# Mutating an antibody Fv against heat shock protein 15

The antibody in this study covered a surface of heat shock protein 15, from a gammaproteobacterium, made of short strands, their connecting loops and adjoining helices. Small and aliphatic residues lined much of it, with charged side chains scattered among them.

Target sequence: MRIDRWLWCARFFKSRSAAAEAVRGGHVRVNGQRVKPAHAVKIGDALRCTYAHGNERDVAIVGLPKRRGPPAEAAACYVESAESIERRRRAAEERSARTSFAPPTSGRPDKRTRRLLLKARQRGPLSEP

Starting Fv: VH: QVQLQQSGAELVKPGASVKLSCKASGYTFTYSSMHWVKQRPGQGLEWIGEIIPLFDTTNYNQIFEGKATLTVDKSSTTAYLQLSSLTSEDSAVYYCARLYKEYLGMDYWGQGTSVTVSS VL: DIVMTQSPSSLTVTAGEKVTMTCKSSQSFDPNFPFWKFYTWYQQIPGQPPKLLIYWLSKRFSGVPDRFTGSGSGTDFTLTISSVQAEDLAVYYCQNLSRGQRTFGVGTKLELK

Here is the predicted structure of the unmutated complex.
Amino acid sequence: MRIDRWLWCARFFKSRSAAAEAVRGGHVRVNGQRVKPAHAVKIGDALRCTYAHGNERDVAIVGLPKRRGPPAEAAACYVESAESIERRRRAAEERSARTSFAPPTSGRPDKRTRRLLLKARQRGPLSEP
Amino acid sequence: QVQLQQSGAELVKPGASVKLSCKASGYTFTYSSMHWVKQRPGQGLEWIGEIIPLFDTTNYNQIFEGKATLTVDKSSTTAYLQLSSLTSEDSAVYYCARLYKEYLGMDYWGQGTSVTVSS
Amino acid sequence: DIVMTQSPSSLTVTAGEKVTMTCKSSQSFDPNFPFWKFYTWYQQIPGQPPKLLIYWLSKRFSGVPDRFTGSGSGTDFTLTISSVQAEDLAVYYCQNLSRGQRTFGVGTKLELK
């Protein structure tokens, strides 16, 4: 099973082309190595997915899905390290603390500002739940 | 409570096949991998392979490719191990065990099924 | 293929003694991938199925006494029993689960004098 298809089926990316771009861009490492989007993954492979702000998501492959199913099926395909979960939690708290100090001024949409911040943060393969 | 109930002891002849069963209960059968482990008398544990019922995907120890076949019946929450072309080397206790991904460990084991291959 | 080398093959000790057994992986893992550092220990009491003892290198499974300690780094992993009890008579197996091979060590047999 190709890594780009796996990443899409496991819901790391909203499209297969986005997954392939992330792999080509070096944002996804398999067992410590940069790979091509066509790289075949197997059960037990360790993935590291990197984000724009330097946060990393460390997962082990424990399932090879046949389709992009609902979130529960996707979550059954991998396990994330406790360290990786904690890093993501701290990064989210830091962003929230920064956003709470930003004044809502100048007629600019708060939604527009949030989208720009989320976009920069999501240069890696992960999106907000 | 998680339980894995294995089928009864088997006495079989060389060259035959046998199909062992493992009935699972007390958890969501489809989301956890089921593992099979061989233990010959007085010997250590030997991993045979795993199957993930949700995907029907298998991963075998190379030495058991062609010997062992893993299947599941999702409706009865039962996993199966089929052993083909039996020899005396296949005489062992066979365990099923659930791997829970949050532990990356086999946290529940069946009681074992004894297979005896004799001429 | 990953080979798990377990030593010693057997130990004979007096109740209350501290014991240490080791498990060594044939392959060194990248220290930046912590899943590859984590090993699992199983206890098998004679006549019983194996049971999970230690997971994620050092975490005790539910109901495991705190005299059992898992530790290690790189390719070397240890199980320590701080004060052996009579009920600890068993064979202990390590397993590496980080690569799809799921290989067990050959076991360490613990006996009391």
């Amino acid at each position: 099973m190709r890594i780009d298809r796996w990443l899409w089926c496991a819901r790391f990316f909203k499209s297969r082309s986005a997954a392939a771009e992330a792999v080509r861009g070096g944002h996804v490492r398999v067992n410590g190595q940069r790979v091509k989007p066509a790289h075949a993954v197997k059960i037990g492979d360790a993935l590291r997915c990197t984000y724009a702000h330097g946060n990393e998501r460390d997962v082990a492959i424990v399932g090879l899905p046949k389709r992009r199913g609902p979130p529960a099926e996707a979550a059954a395909c991998y396990v994330e390290s406790a360290e990786s979960i904690e890093r993501r939690r701290r990064a989210a708290e830091e962003r929230s603390a920064r956003t709470s100090f930003a004044p809502p001024t100048s007629g600019r949409p708060d939604k527009r500002t949030r989208r720009l911040l989320l976009k920069a943060r999501q240069r890696g393969p992960l999106s907000e739940p | 409570q998680v339980q894995l109930q294995q089928s009864g002891a088997e006495l079989v002849k060389p060259g035959a096949s046998v199909k062992l069963s493992c009935k699972a209960s007390g958890y969501t059968f489809t989301y956890s991998s089921m593992h099979w482990v061989k233990q010959r008398p007085g010997q250590g544990l030997e991993w045979i392979g795993e199957i993930i019922p949700l995907f029907d995907t298998t991963n075998y120890n190379q030495i058991f490719e062609g010997k062992a076949t893993l299947t599941v019946d999702k409706s009865s929450t039962t996993a199966y191990l089929q052993l083909s072309s039996l020899t005396s080397e296949d005489s062992a206790v066979y365990y099923c065990a659930r791997l829970y991904k949050e532990y990356l460990g086999m946290d529940y084991w069946g009681q074992g099924t004894s297979v005896t291959v004799s001429s | 293929d990953i080979v798990m080398t377990q030593s010693p093959s057997s130990l004979t000790v007096t109740a209350g003694e501290k014991v240490t057994m080791t498990c060594k992986s044939s392959q060194s893992f990248d220290p930046n991938f912590p899943f590859w550092k984590f090993y699992t220990w199983y206890q098998q009491i004679p006549g019983q199925p194996p049971k999970l003892l230690i997971y994620w290198l050092s975490k005790r499974f539910s109901g495991v006494p705190d005299r059992f300690t898992g530790s290690g780094s790189g390719t070397d992993f240890t199980l320590t029993i701080s004060s052996v009890q009579a009920e600890d008579l068993a064979v202990y197996y390590c397993q590496n689960l980080s690569r799809g091979q799921r290989t067990f060590g050959v076991g360490t047999k613990l006996e009391l004098k």

All structures and outcomes were computed, with variants judged by a structure prediction model's interface score and not by an assay. Each variant was made from, and compared with, the best design so far, called the incumbent. HC and LC denote the antibody's heavy and light chains, each numbered sequentially.

## LC W36->M

LC W36, in CDR-L1, had no steady target contact. Replacing it with methionine was predicted to be neutral, and the starting design remained the incumbent. Methionine also made no steady contact, although LC R99 gained packing against target N31. In this pose the position apparently contributed little.

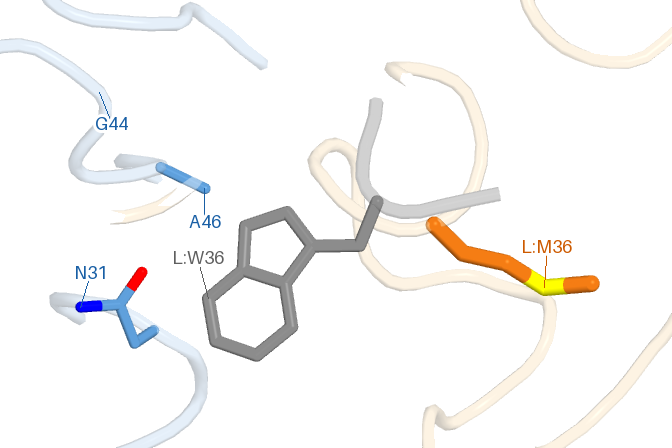
LC W36->M near target N31, G44 and A46, with the old side chain gray, the new one orange and target residues blue. In every panel, a dashed line is a polar contact in that particular model; a bond that most other predictions lack is treated as absent in the text.

## HC E50->F/K101->T

HC E50, in CDR-H2, grazed target I43. HC K101, in CDR-H3, packed against target V62 and hydrogen-bonded to the backbone of A75 and Y78. The variant was far inferior by the score, and the model could not place it confidently. Threonine probably lacked the reach to replace lysine's hydrogen bonds, but the bulky phenylalanine may have shared the blame.

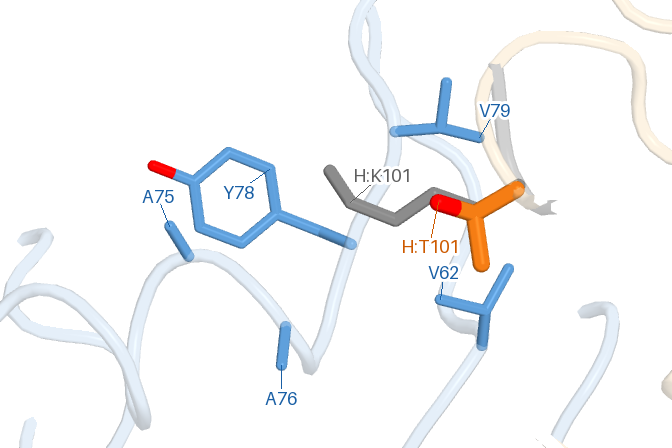
HC K101->T, laid onto the earlier pose, beside target V62, A75, A76, Y78 and V79.

## HC L54->W

HC L54, in CDR-H2, lay against target E73. With tryptophan there, predicted affinity was lower. The new residue both packed against E73 and hydrogen-bonded to it, while HC F55 gained target A76. These added contacts did not explain the decline.

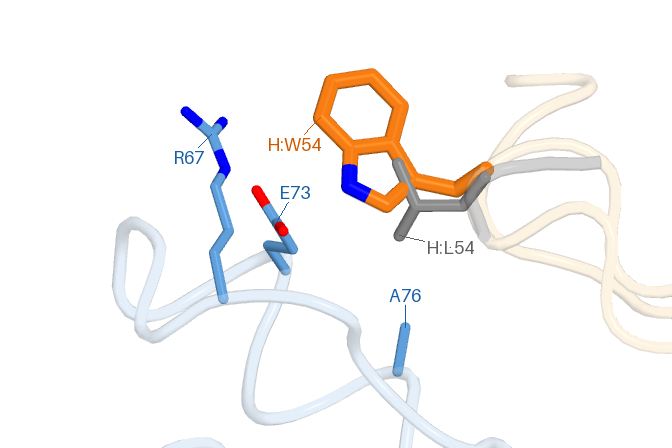
HC L54->W beside target R67, E73 and A76.

## HC I52->T/K101->N

HC I52, in CDR-H2, brushed target I43, V62 and G63, while HC K101 bonded to the target backbone at A75 and Y78. The pair was predicted to be strongly deleterious, and no reliable pose emerged. Asparagine, like threonine, is shorter than lysine and uncharged. The results together suggested a need for lysine's long, charged arm, although neither variant isolated it.

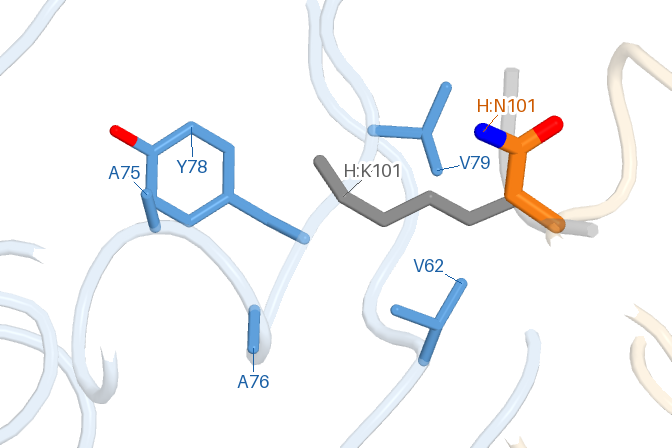
HC K101->N beside target V62, A75, A76, Y78 and V79.

## HC L54->H/L104->I

HC L54 contacted target E73, and HC L104, in CDR-H3, packed against target V79. These mutations were predicted to destabilize the complex severely. The Fv adopted a different pose, in which histidine still met E73 but isoleucine had no steady contact. Isoleucine's branching near the backbone may have disturbed CDR-H3, or HC 54 may have tolerated rings poorly.

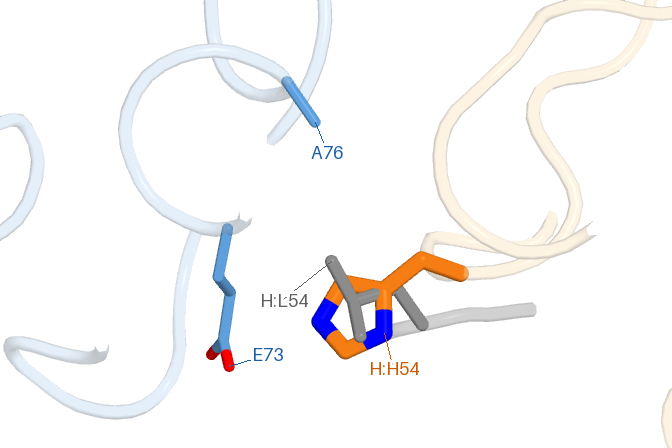
HC L54->H beside target E73 and A76.

## HC F55->E

HC F55, in CDR-H2, covered target G63, L64, P65 and C77, and its backbone hydrogen-bonded to K66. The glutamate variant was inferior by the score. It retained most of these contacts and added a hydrogen bond to the target L64 backbone, but lost C77. A charged group was probably a poor substitute for a ring on this largely nonpolar patch.

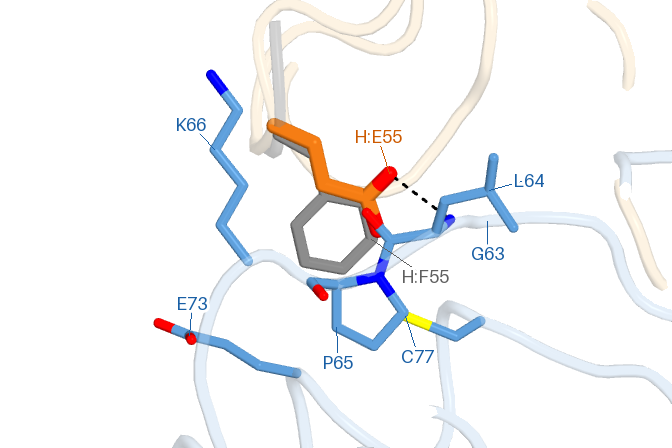
HC F55->E beside target G63, L64, P65, K66, E73 and C77.

## HC L99->D

HC L99, in CDR-H3, made no steady contact with the target. Aspartate was predicted to be beneficial, and this variant became the incumbent.

The aspartate had no steady contact either, but the pose shifted. HC F55 gained target A76, LC L97 gained target G44, and the backbone hydrogen bond to target K66 passed from HC F55 to HC D56. HC K101 lost its bond to target Y78, and HC L104 left target V79. The benefit was presumably indirect, perhaps arising from a change in how CDR-H3 sat.

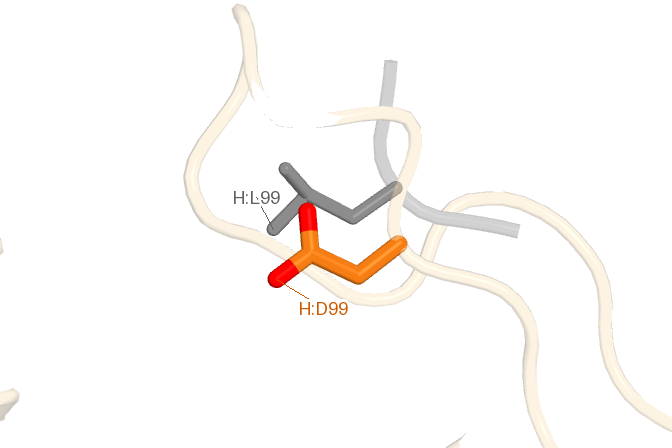
HC L99->D, with no target residue close enough to be drawn.

## LC G100->F

LC G100, in CDR-L3, formed a backbone-to-backbone hydrogen bond with target I43. Predicted affinity was far lower with phenylalanine, and the model found no convincing arrangement. Such a close approach probably left no room for a ring, and the loop may also have needed glycine's conformational freedom.

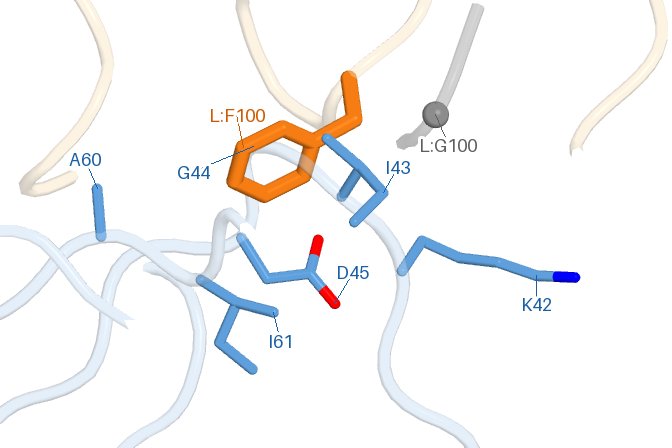
LC G100->F, laid onto the earlier pose, near target K42, I43, G44, D45, A60 and I61.

## HC D56->N and LC G100->A

Both residues made hydrogen bonds through their backbones, HC D56 to target K66 and LC G100 to target I43. The variant was far inferior by the score, with no dependable pose. Given the phenylalanine result, even a methyl group may have been too much at LC 100, though the lost charge at HC 56 could not be excluded as a cause.

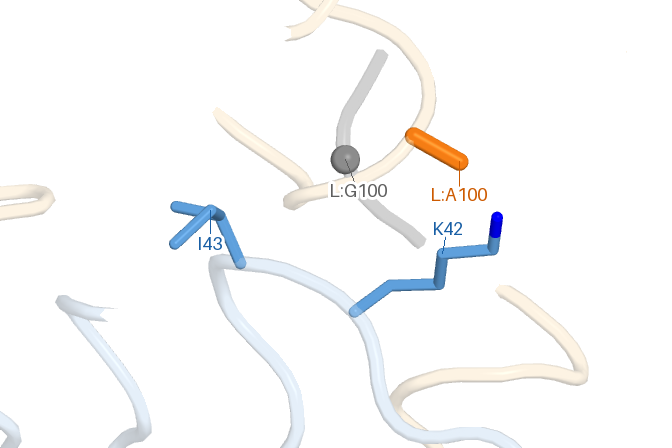
LC G100->A, laid onto the earlier pose, beside target K42 and I43.

## LC F33->I/L97->Y

LC F33, in CDR-L1, packed against target N31, G32, A46 and R48, and LC L97, in CDR-L3, against target G44. The combination was predicted to be neutral and was not retained.

Both new residues touched the target only lightly. The pose shifted, breaking the backbone bonds to target K66 and I43, while HC Y31 gained target A72 and E73 and HC T57 gained target I43. The new packing may have offset the losses.

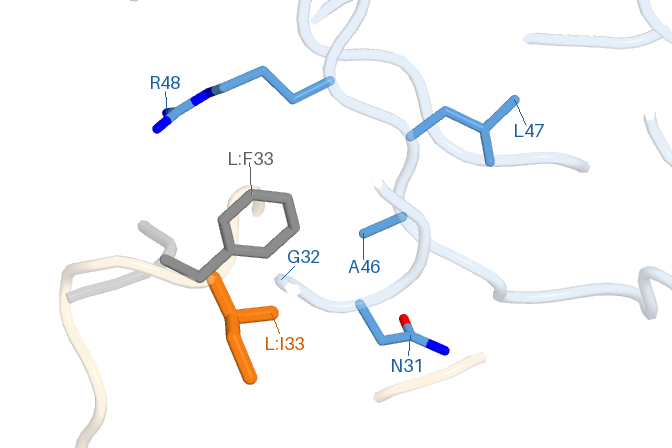
LC F33->I beside target N31, G32, A46, L47 and R48.

## HC E102->A and LC F35->A

HC E102, in CDR-H3, skimmed target V79 and L126, whereas LC F35, in CDR-L1, rested on target A46, D58 and V59. Truncating both left predicted affinity essentially unchanged, so the incumbent stood. The alanines kept only marginal contact, with target V79 and A46 respectively. The ring's packing was apparently dispensable here, unless removing the glutamate compensated.

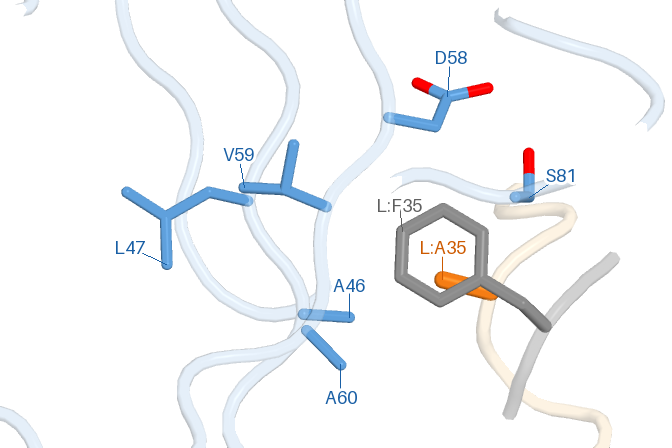
LC F35->A beside target A46, L47, D58, V59, A60 and S81.

## LC R99->K

LC R99, in CDR-L3, hydrogen-bonded to the target A40 backbone, packed against K42 and D45, and formed a salt bridge with D45. Lysine was predicted to destabilize the complex.

In a shifted pose, it only grazed target I43 and G44. LC F33 lost target R48, although HC K101 gained target A76 and recovered its bond to Y78. Keeping the charge did not preserve arginine's interactions, and the accompanying shift may have contributed to the cost.

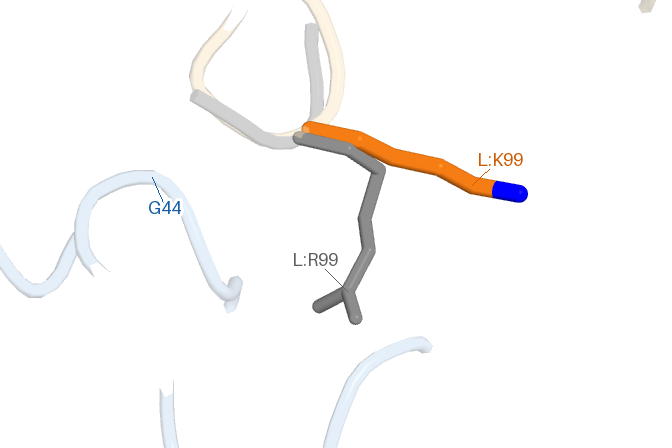
LC R99->K near target G44, with the old binder laid onto the new pose.

## HC I52->Y and LC N32->D/Y39->L

HC I52 had only glancing contact with target I43, V62 and G63. LC N32 and Y39, both in CDR-L1, had no steady contact in the incumbent. The triple variant was superior by the score and became the new incumbent.

The tyrosine packed against target V62 and G63 and hydrogen-bonded to the A76 backbone. LC D32 lightly touched target R48, a complementary charge, while LC L39 made no steady contact. A ring with a polar tip plausibly suited the nonpolar surface and nearby backbone, but the mutations were not tested separately.

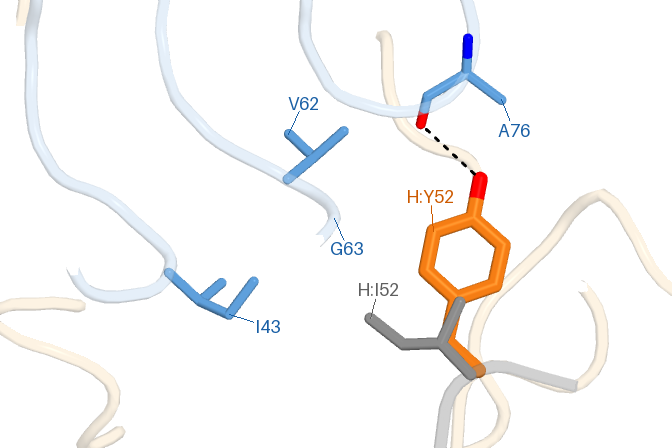
HC I52->Y beside target I43, V62, G63 and A76.

## LC W36->G/F61->Y

By this stage LC W36 packed against target A46, D58, V59, A60 and S81. LC F61, in CDR-L2, had no steady contact. Predicted affinity was higher with the two mutations, and both were carried forward.

Glycine merely brushed target A46, and the tyrosine made no steady contact. However, LC F35 gained target S81, LC F38 gained target A46, and LC K59 formed a salt bridge with target E83. Removing the large indole may have let its neighbors settle onto the strands, although a contribution from LC Y61 remained possible.

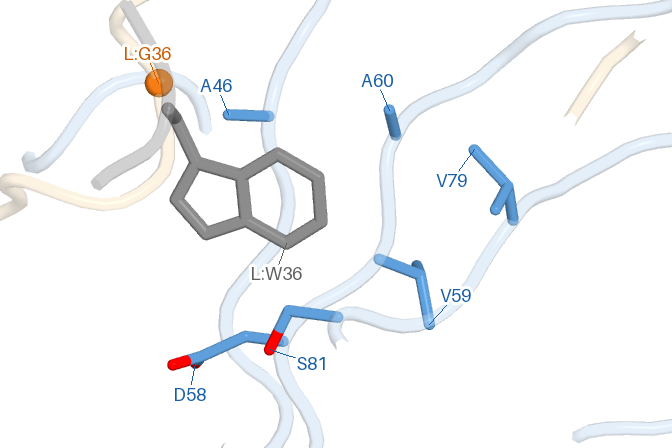
LC W36->G beside target A46, D58, V59, A60, V79 and S81.

## LC R99->N

LC R99 still engaged the target A40 backbone, K42 and D45. Asparagine was predicted to be neutral and was not adopted. It made only faint contact with target K42 and I43, so the salt bridge was evidently not essential in this background. The contacts did not explain why asparagine was tolerated when lysine, in an earlier incumbent, was not.

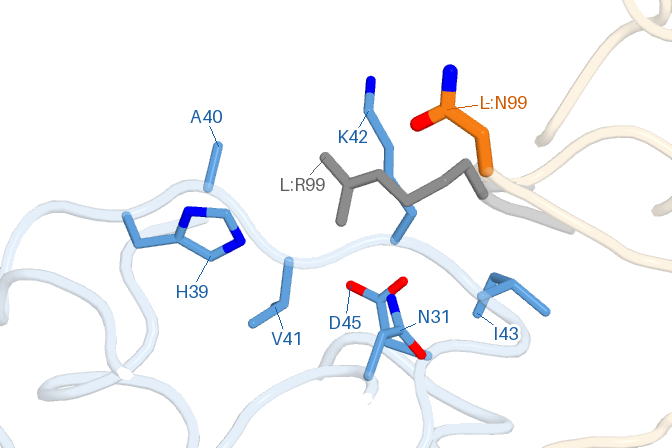
LC R99->N near target N31, H39, A40, V41, K42, I43 and D45.

## HC S33->A and LC F35->Y/L97->I

HC S33, in CDR-H1, grazed target V62. LC F35 spanned target A46, D58, V59, A60 and S81, and LC L97 packed against target G44. Together the mutations were predicted to be strongly deleterious.

Neither the alanine nor the tyrosine held a steady contact, and isoleucine only skimmed G44. HC L104 regained target V79, but LC F38 lost target A46, LC K59 lost its salt bridge, and LC R99 lost its bond to target A40. Since alanine had earlier been tolerated at LC 35, an ill-fitting hydroxyl seemed likelier than lost packing alone, though either other mutation could have been responsible.

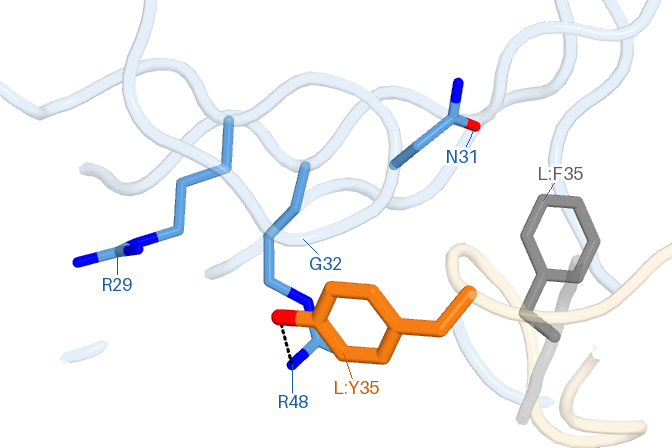
LC F35->Y near target R29, N31, G32 and R48, with the old binder laid onto the new pose.

## The final design

The best design carried HC I52->Y/L99->D and LC N32->D/W36->G/Y39->L/F61->Y. It was far superior to the start by the score, and its interface was modelled with confidence.

Final Fv: VH: QVQLQQSGAELVKPGASVKLSCKASGYTFTYSSMHWVKQRPGQGLEWIGEIYPLFDTTNYNQIFEGKATLTVDKSSTTAYLQLSSLTSEDSAVYYCARDYKEYLGMDYWGQGTSVTVSS VL: DIVMTQSPSSLTVTAGEKVTMTCKSSQSFDPDFPFGKFLTWYQQIPGQPPKLLIYWLSKRYSGVPDRFTGSGSGTDFTLTISSVQAEDLAVYYCQNLSRGQRTFGVGTKLELK

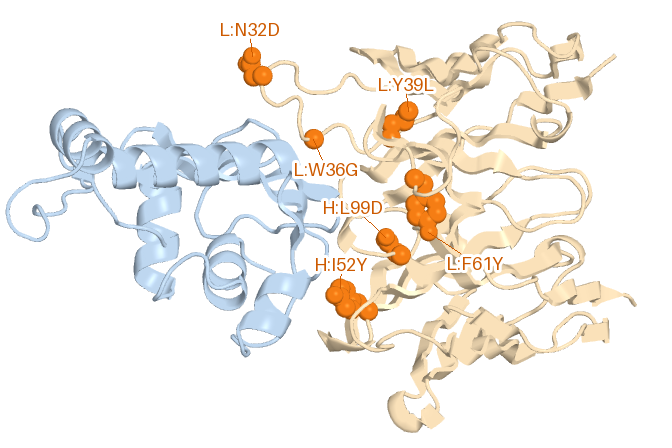
The final complex, with the target pale blue, the binder pale orange and side chains that differ from the start shown as orange spheres.

## What the target favored in a binder

The predictions favored aromatic cover over the target's G63–P65 loop and nearby helix, supplied by HC F55 and Y52, with leucine at HC 54. They also favored hydrogen bonds to exposed target backbone: from the tyrosine to A76, and from the long lysine at HC 101 to A75 and Y78. Aspartate at HC 99 helped without a steady contact of its own.

On the light chain, the clearest preference was for glycine at LC 100, against target I43. LC F33, F35 and F38 covered the strands around target A46 in a design with glycine at LC 36, while LC R99 and K59 paired with target D45 and E83. LC F33, F35 and R99 could each be replaced in some variants without predicted loss.

The predictions argued against glutamate at HC 55, tryptophan at HC 54, lysine at LC 99 and bulk at LC 100. Less certainly, because other mutations accompanied them, they disfavored shorter residues at HC 101, histidine at HC 54, isoleucine at HC 104 and tyrosine at LC 35.